Mutating a minibinder against PaaI

The target is the bacterial hydroxyphenylacetyl-CoA thioesterase PaaI.

Target sequence: MSEKEALRIAEFMRQHDQVAVWLGVEILEVRPGYARLAMTVREDMLNAAGVCQGGVTFSLADFAFAVAANSHGRVALAVSAQIYYPSAARLGDRLVAEAREINLTEKAGIYEVEVRREEGPLVAFFTGQVVRRPDSFPLP

Starting binder sequence: SESERAAEAQERLFAANRSFLAANKGNPEANAAFDELLDRYLGLTEPEILARYGSLSGYLRAFLRAVRRLQREFR

This is the structural model for those sequences.
């Protein structure tokens, strides 16, 4: 799978995933098995304590994971995910999610995603597992 | 409870899956063995799970034992 094809899949996902649209995801870099994405924390993303809601951060990490997992051109479906929150993100923070493929088999894959404040600390660490279908990713 | 047993087994199973796959990056025999294990356990319906394993937790524990066996085989 070429970087051009991986990027086409990522851009299709960014445009058609309504959660990704709501997050305002920006694609920084995509390669087979790798994705680096950004978003900026908005007021409607804050929890009652005034920091970025953990579910928003999870959604960014999960989308980066999905982009990396589907970047090989086959449908990859999440079967598990886990997240740890070492520090909080705040209004106006630019978050960068970096998804890396740890291993890929014919039928499964595992990924790690680090979410960092740009010029700052680790906000979240995410791990995820997919199962891979034989079906090609549905691009137009 | 059955729910608690299933939740515990599921957590251990996904940890074992992640550990096995991470430890065996670049090992085609280990990857193929894991894929064969997935063929055995994924895609089962709830009636098939109940018929073969008696419960969700029983199914998850059987799956976990199979992954643990692979971990030992490829250690």
């Amino acid at each position: 799978m070429s970087e051009k094809e991986a990027l086409r899949i990522a851009e299709f996902m960014r445009q058609h995933d309504q959660v990704a649209v709501w997050l305002g995801v920006e694609i920084l870099e995509v390669r087979p098995g790798y994705a680096r994405l950004a978003m900026t924390v908005r007021e409607d993303m804050l929890n009652a304590a005034g920091v970025c809601q953990g579910g928003v951060t999870f959604s960014l990490a999960d989308f980066a994971f999905a982009v990396a997992a589907n970047s090989h051109g086959r449908v990859a479906l999440a079967v598990s995910a886990q997240i740890y929150y070492p520090s909080a993100a705040r209004l106006g923070d630019r978050l960068v999610a970096e998804a890396r493929e740890i291993n890929l088999t014919e039928k499964a894959g595992i990924y790690e995603v680090e979410v960092r404040r740009e010029e700052g600390p680790l906000v979240a660490f995410f791990t995820g597992q997919v199962v891979r279908r034989p079906d090609s990713f549905p691009l137009p | 409870s059955e729910s608690e047993r299933a939740a515990e087994a599921q957590e251990r199973l996904f940890a074992a899956n992640r550990s096995f796959l991470a430890a065996n990056k670049g090992n085609p025999e280990a990857n193929a063995a894991f894929d064969e294990l997935l063929d055995r356990y994924l895609g089962l319906t709830e009636p098939e799970i109940l018929a073969r394993y008696g419960s969700l937790s029983g199914y998850l524990r059987a799956f976990l034992r199979a992954v643990r066996r692979l971990q030992r085989e490829f250690r």

Every structure and every change in binding described here is a computational prediction, unconfirmed by measurement.

Step 1. Phe14, in the binder's first helix, rests against the target's Val79, Ser80 and Gln129 and makes a backbone hydrogen bond to Gln129. Would F14Q help or hurt the interaction?

Prediction: Neither, really. Gln14 keeps the Ser80 contact and the backbone bond but loses the other packing, which suggests that the phenyl ring is dispensable. The starting design remains the running best.

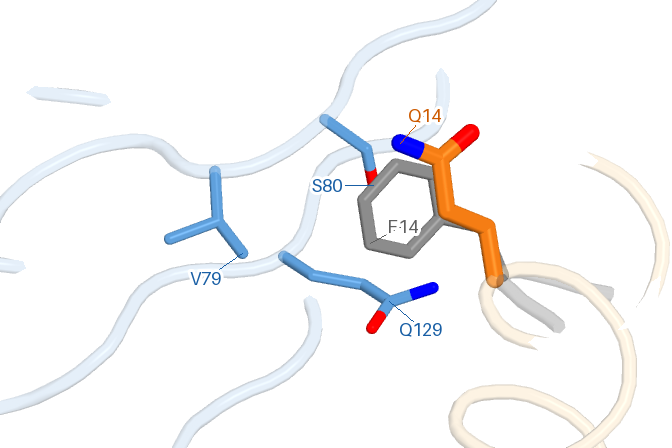
F14Q, with the old side chain in gray, the new one in orange, and the target's Val79, Ser80 and Gln129 in blue. Only one of the repeated predictions is pictured each time, with dashes for its possible hydrogen bonds; the description keeps to bonds found in a majority of the models.

Step 2. Asp35, in the binder's second helix, lies against a target loop, hydrogen bonding to Thr105 and the backbone of Glu106 and Lys107. Determine whether D35P retains, exceeds or falls short of the binding of the running best.

Prediction: Falls far short, and no reliable bound arrangement emerges. Proline cannot reproduce the carboxylate's hydrogen bonds and tends to disrupt helices, so either effect could be responsible.

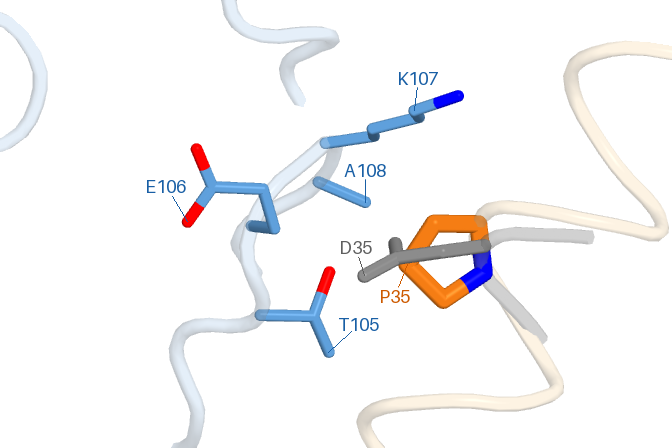
D35P laid onto the earlier design's pose, beside the target's Thr105, Glu106 and Lys107.

Step 3. The binder's Asn17 grazes the target's Gln129, its Asp35 holds the target loop, and its Leu38 leans on Lys107 in that loop. Are N17S, D35P and L38A together a good idea or a bad idea for binding?

Prediction: Bad idea; computed binding drops sharply, and the binder cannot be placed with confidence. D35P alone does similar damage, so little can be learned about its companions.

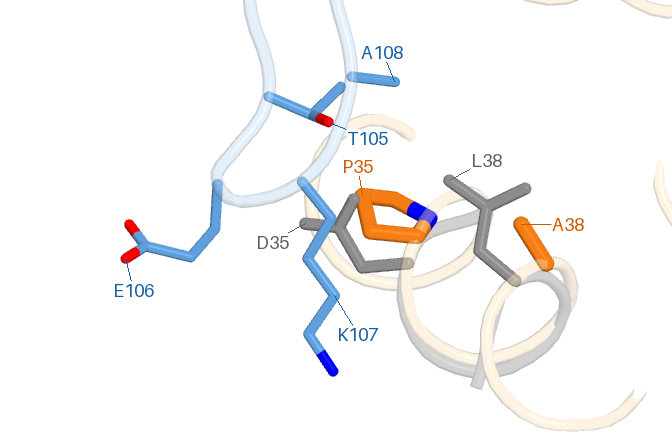
D35P and L38A overlaid on the earlier pose, near target residues Thr105 to Ala108.

Step 4. D35E keeps the charge of the binder's Asp35 but lengthens the side chain that meets the target's Thr105, Glu106 and Lys107. Briefly: what does it do to binding?

Prediction: Impairs it greatly, leaving no dependable model of the complex. Charge alone is apparently insufficient. The loop's hydrogen bonds probably require a carboxylate at aspartate's shorter reach.

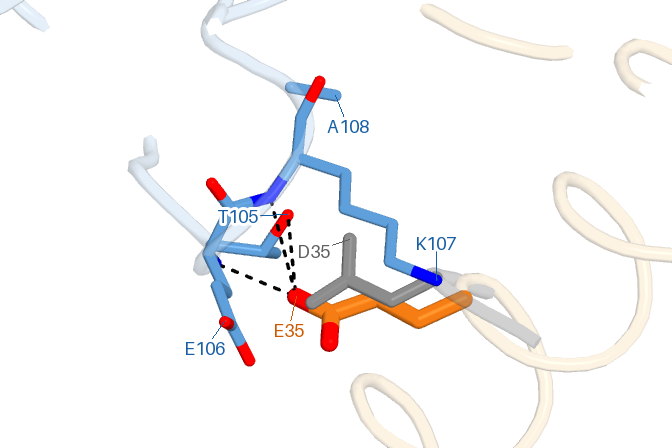
D35E beside the target's Thr105, Glu106 and Lys107.

Step 5. Ala22, in the binder's first helix, only brushes the target's Ile102 and Ile110. In terms of binding, is A22S an improvement or a regression?

Prediction: Neither; it performs on par and is not kept. Ser22 still skims Ile102, and the binder's Lys25 gains contact with that same target residue. Position 22 seems too peripheral for an added hydroxyl to matter.

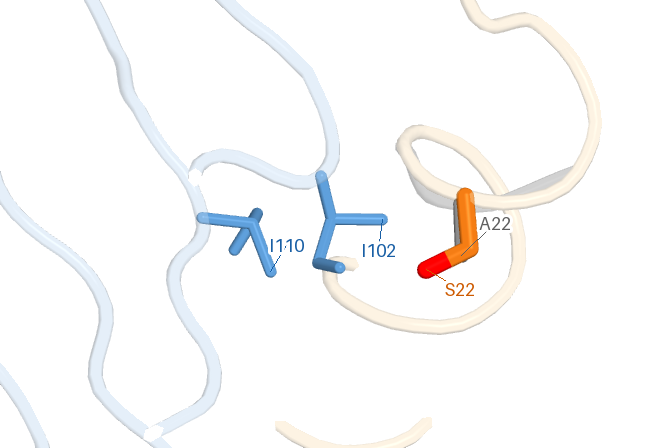
A22S near the target's Ile102 and Ile110.

Step 6. Lys25, in the loop after the binder's first helix, lies against the target's Asn103. Sort K25F into one of three bins: stronger binder, weaker binder or no change.

Prediction: Weaker binder. Its placement is uncertain, so no new contacts can be read. A rigid aromatic ring may fit beside the polar Asn103 less easily than flexible lysine does.

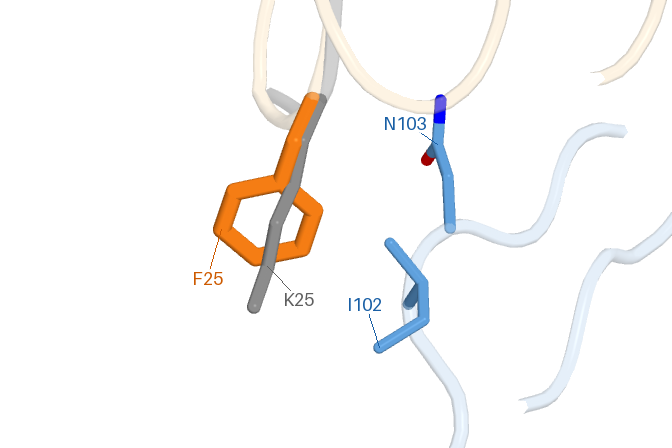
K25F near the target's Ile102 and Asn103.

Step 7. Asn31, in the binder's second helix, hydrogen bonds to the target's Asn103 and touches its Thr105. Would N31H help or hurt?

Prediction: Hurt, and badly, with no trustworthy docking. Histidine can form hydrogen bonds too, but its ring probably cannot present them where the small amide does.

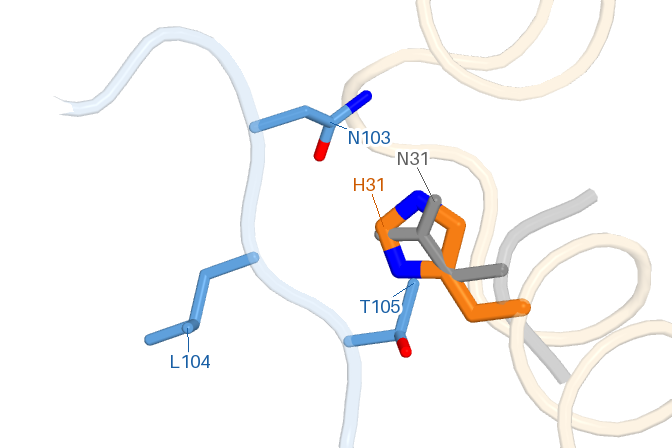
N31H beside the target's Asn103, Leu104 and Thr105.

Step 8. The binder's Lys25 and Asn31 both meet the target's Asn103, while its loop residue Leu42 touches the target's Val131. Does a variant with K25L, N31L and L42I retain, exceed or fall short of the running best's binding?

Prediction: Falls short by a wide margin, and its position on the target is unresolved. Losing Asn31's hydrogen bond is a plausible cause, although the mutations' effects cannot be separated.

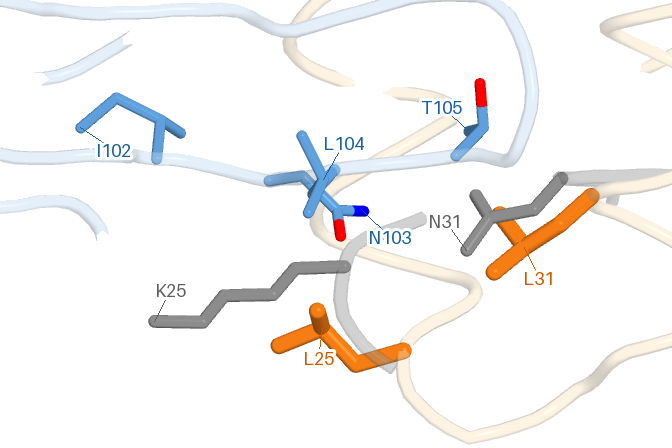
N31L and K25L near target residues Ile102 to Thr105.

Step 9. N31Y puts a phenol in place of the binder amide that meets the target's Asn103 and Thr105. Good idea or bad idea for binding?

Prediction: Bad idea; expected binding drops, and no convincing complex forms. Tyrosine is larger than histidine yet costs less, so bulk alone does not explain the pattern. The shared problem is more likely the loss of asparagine's particular bonding geometry.

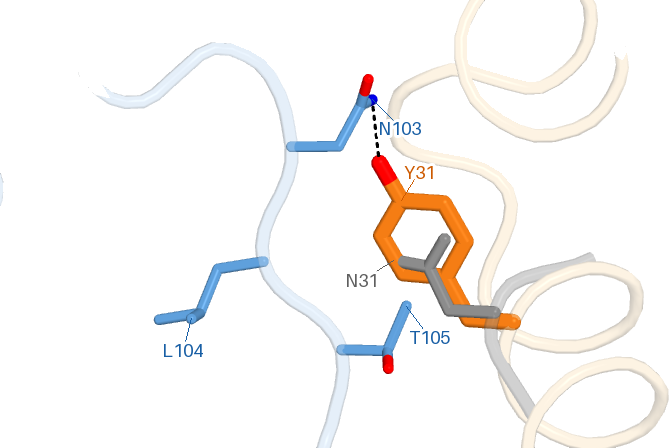
N31Y beside the target's Asn103, Leu104 and Thr105.

Step 10. Phe34, in the binder's second helix, sits on the target's Ala108. Briefly: F34Y and binding?

Prediction: No real effect. Tyr34 stays on Ala108 and adds a hydrogen bond to the target's Gln129. Meanwhile the binder's Phe14 leaves target residues Val79 and Gln129 for Ala81, Gln82 and Thr127. The gains and losses may cancel, and the mutation is not kept.

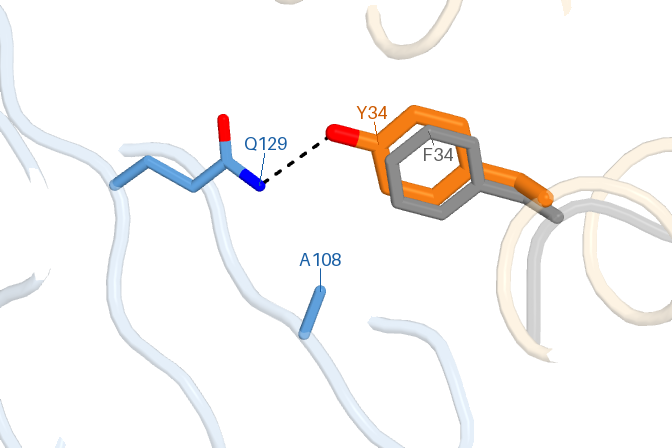
F34Y with the target's Ala108 and Gln129.

Step 11. K25Q removes the charge from the binder's Lys25, which touches the target's Asn103. Is this an improvement or a regression over the running best?

Prediction: Neither; the two are about level. Gln25 contacts the target's Ile102 and Asn103 and hydrogen bonds to the Ile102 backbone, without evident benefit. Taken with K25F, this suggests that a flexible polar chain matters more here than charge. Lys25 stays.

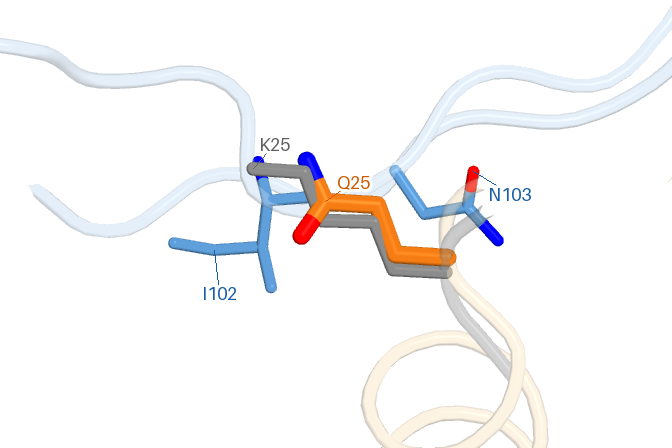
K25Q with the target's Ile102 and Asn103.

Step 12. The binder's Phe14 covers target residues Val79, Ser80 and Gln129, its Asn17 just reaches Gln129, and its Leu38 meets the target's Lys107. Where does the combination of F14Q, N17T and L38F belong: stronger binder, weaker binder or no change?

Prediction: Weaker binder, with no well-defined binding mode. F14Q alone is neutral, so suspicion falls on the other mutations or on the combination. Phenylalanine at 38 might crowd Lys107, but it is not tested alone.

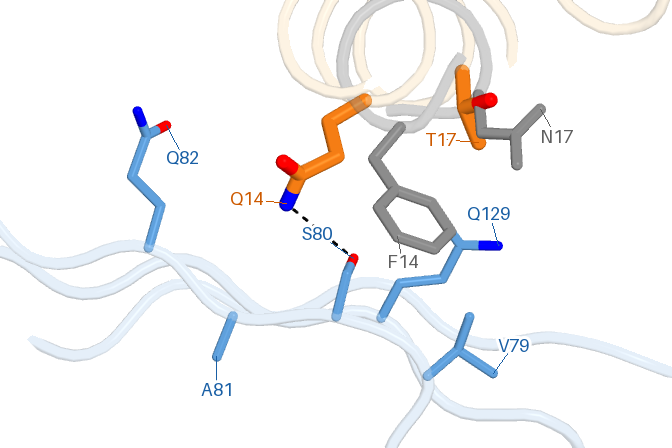
F14Q and N17T near the target's Val79, Ser80, Gln82 and Gln129.

Step 13. F14Y, A22I and D35W enlarge binder residues that lie, respectively, against the target's Ser80 region, at the fringe of its Ile102 and Ile110, and on its Thr105 loop. Would they help or hurt?

Prediction: Hurt severely, leaving the bound structure in doubt. Tryptophan removes the aspartate that earlier steps suggest is needed, though the other mutations may contribute. The starting design is still the running best.

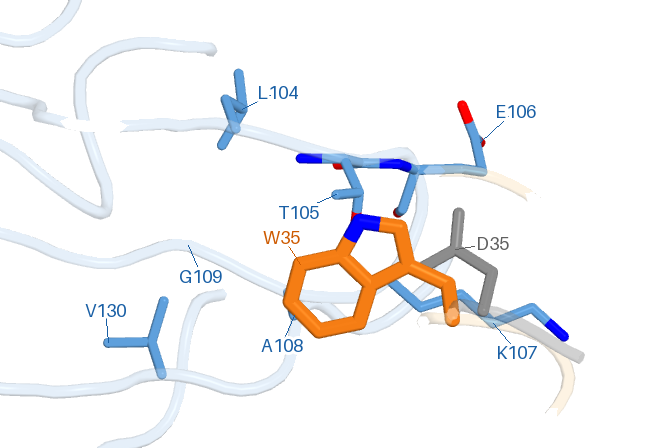
D35W superimposed on the earlier pose, with target residues Leu104 to Gly109 and Val130.

Step 14. F14H places an imidazole where the binder's phenyl ring meets the target's Val79, Ser80 and Gln129. Determine whether it retains, exceeds or falls short of the running best's binding.

Prediction: Exceeds it. His14 hydrogen bonds to the target's Ser80 and Thr127, nestles against Ser80, Ala81, Gln82 and Gln129, and keeps the backbone bond. The binder's Asn17 gains a hydrogen bond to Gln129, while its Asp35 and Asp39 lose some packing on the target loop. These target strands are rich in hydroxyls and amides, and histidine probably suits them by being both flat like phenylalanine and polar like glutamine. This variant becomes the running best.

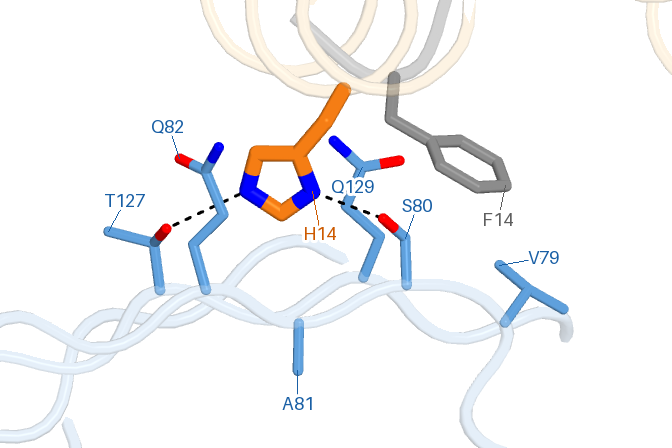
F14H among target residues Val79 to Gln82, Thr127 and Gln129.

Step 15. Leu21, in the binder's first helix, rests on the target's Ile110 and makes a backbone hydrogen bond to the target's Asn103. L21H: good idea or bad idea?

Prediction: Neither, really. Modelled binding holds steady. His21 touches both residues and hydrogen bonds to Asn103. The binder's Gly26 gains a backbone bond to Asn103, while its Lys25 shifts from there to the target's Ile102. The new polar contacts may only repay the cost of shedding water. The running best is unchanged.

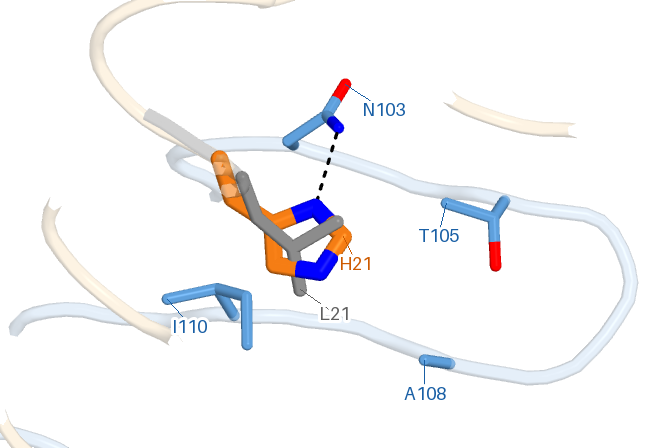
L21H with the target's Asn103, Thr105, Ala108 and Ile110.

Step 16. In the running best, Asn17 hydrogen bonds to the target's Gln129. Its helix neighbour Arg18 forms a salt bridge with the target's Glu112, bonds to the target backbone at Tyr111 and touches Thr127. The binder's Leu21 meets target residues Asn103 and Ile110. Briefly: what do N17T, R18V and L21H together do to binding?

Prediction: Improve it, and all three are carried forward. Thr17 rests on Gln129, Val18 lightly contacts the target's Ile102, Ile110, Thr127 and Gln129, and His21 bonds to Asn103. Elsewhere in the binder, His14 gains packing against Thr127, and Gly26 bonds to Asn103 as Lys25 leaves it. The salt bridge is apparently dispensable, and shorter side chains may let the helix sit more snugly on the strands. L21H alone is neutral, but no single mutation can be given the credit.

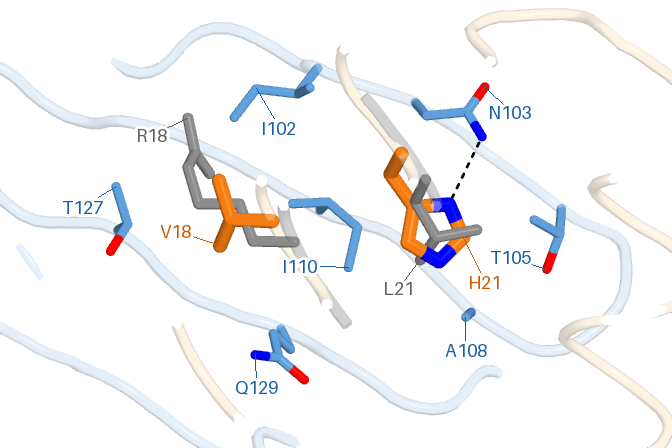
R18V and L21H near the target's Ile102, Asn103, Ile110, Thr127 and Gln129.

Step 17. Leu60, in the binder's fourth helix, has no lasting contact with the target. Is L60H an improvement or a regression for binding?

Prediction: An improvement, and it joins the running best. His60 also stays clear of the target, but the binder's Glu11 gains a backbone hydrogen bond to the target's Gln82, and the binder's Asp39 again presses against the target's Lys107. Any effect is presumably indirect, and the contacts do not explain how it arises.

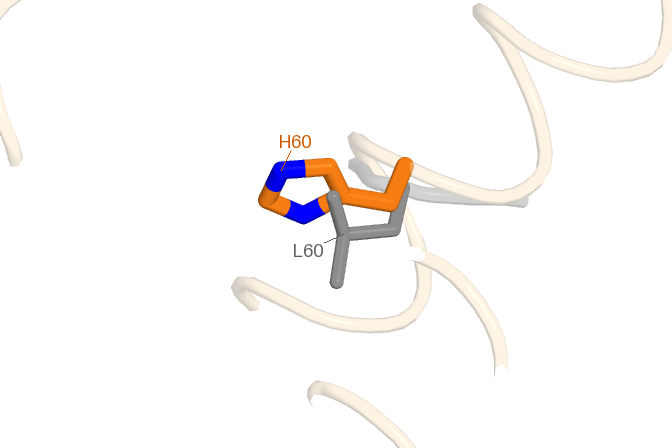
L60H, with no target residue near enough to draw.

The best design overall carries F14H, N17T, R18V, L21H and L60H. It is predicted to bind far better than the starting design, and its interface is modelled with confidence.

Final sequence: SESERAAEAQERLHAATVSFHAANKGNPEANAAFDELLDRYLGLTEPEILARYGSLSGYHRAFLRAVRRLQREFR

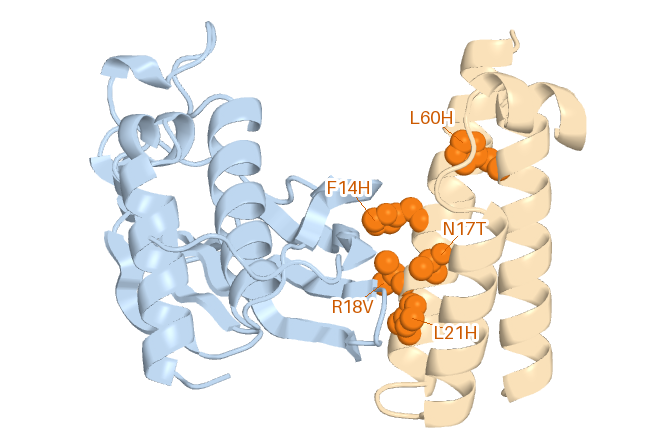
The final complex, with the target in pale blue, the binder in pale orange and the mutated side chains as orange spheres.

Against this target, the predictions favor a first helix that offers polar rings and compact side chains to the target's strands. The clearest case is histidine at binder position 14, bonding to the target's Ser80, Thr127 and Gln129. The binder's Thr17, Val18 and His21 are favored as a set, covering target residues Gln129, Thr127, Ile110 and Asn103. Away from the interface, histidine is favored at binder position 60 for unclear reasons.

On the second helix, the predictions favor keeping short, precisely placed polar groups: Asn31 for the target's Asn103, and Asp35 for its loop from Thr105 to Lys107. Binder position 34 accepts phenylalanine or tyrosine over the target's Ala108, and position 25 accepts lysine or glutamine. The binder's Leu38 and Asp39 meet the target's Lys107, and its Leu42 meets the target's Val131, though none is tested alone. The changes to avoid are a bulky aromatic ring at 25 and replacement of Asn31 or Asp35, where even a swap as mild as D35E is predicted to be very costly.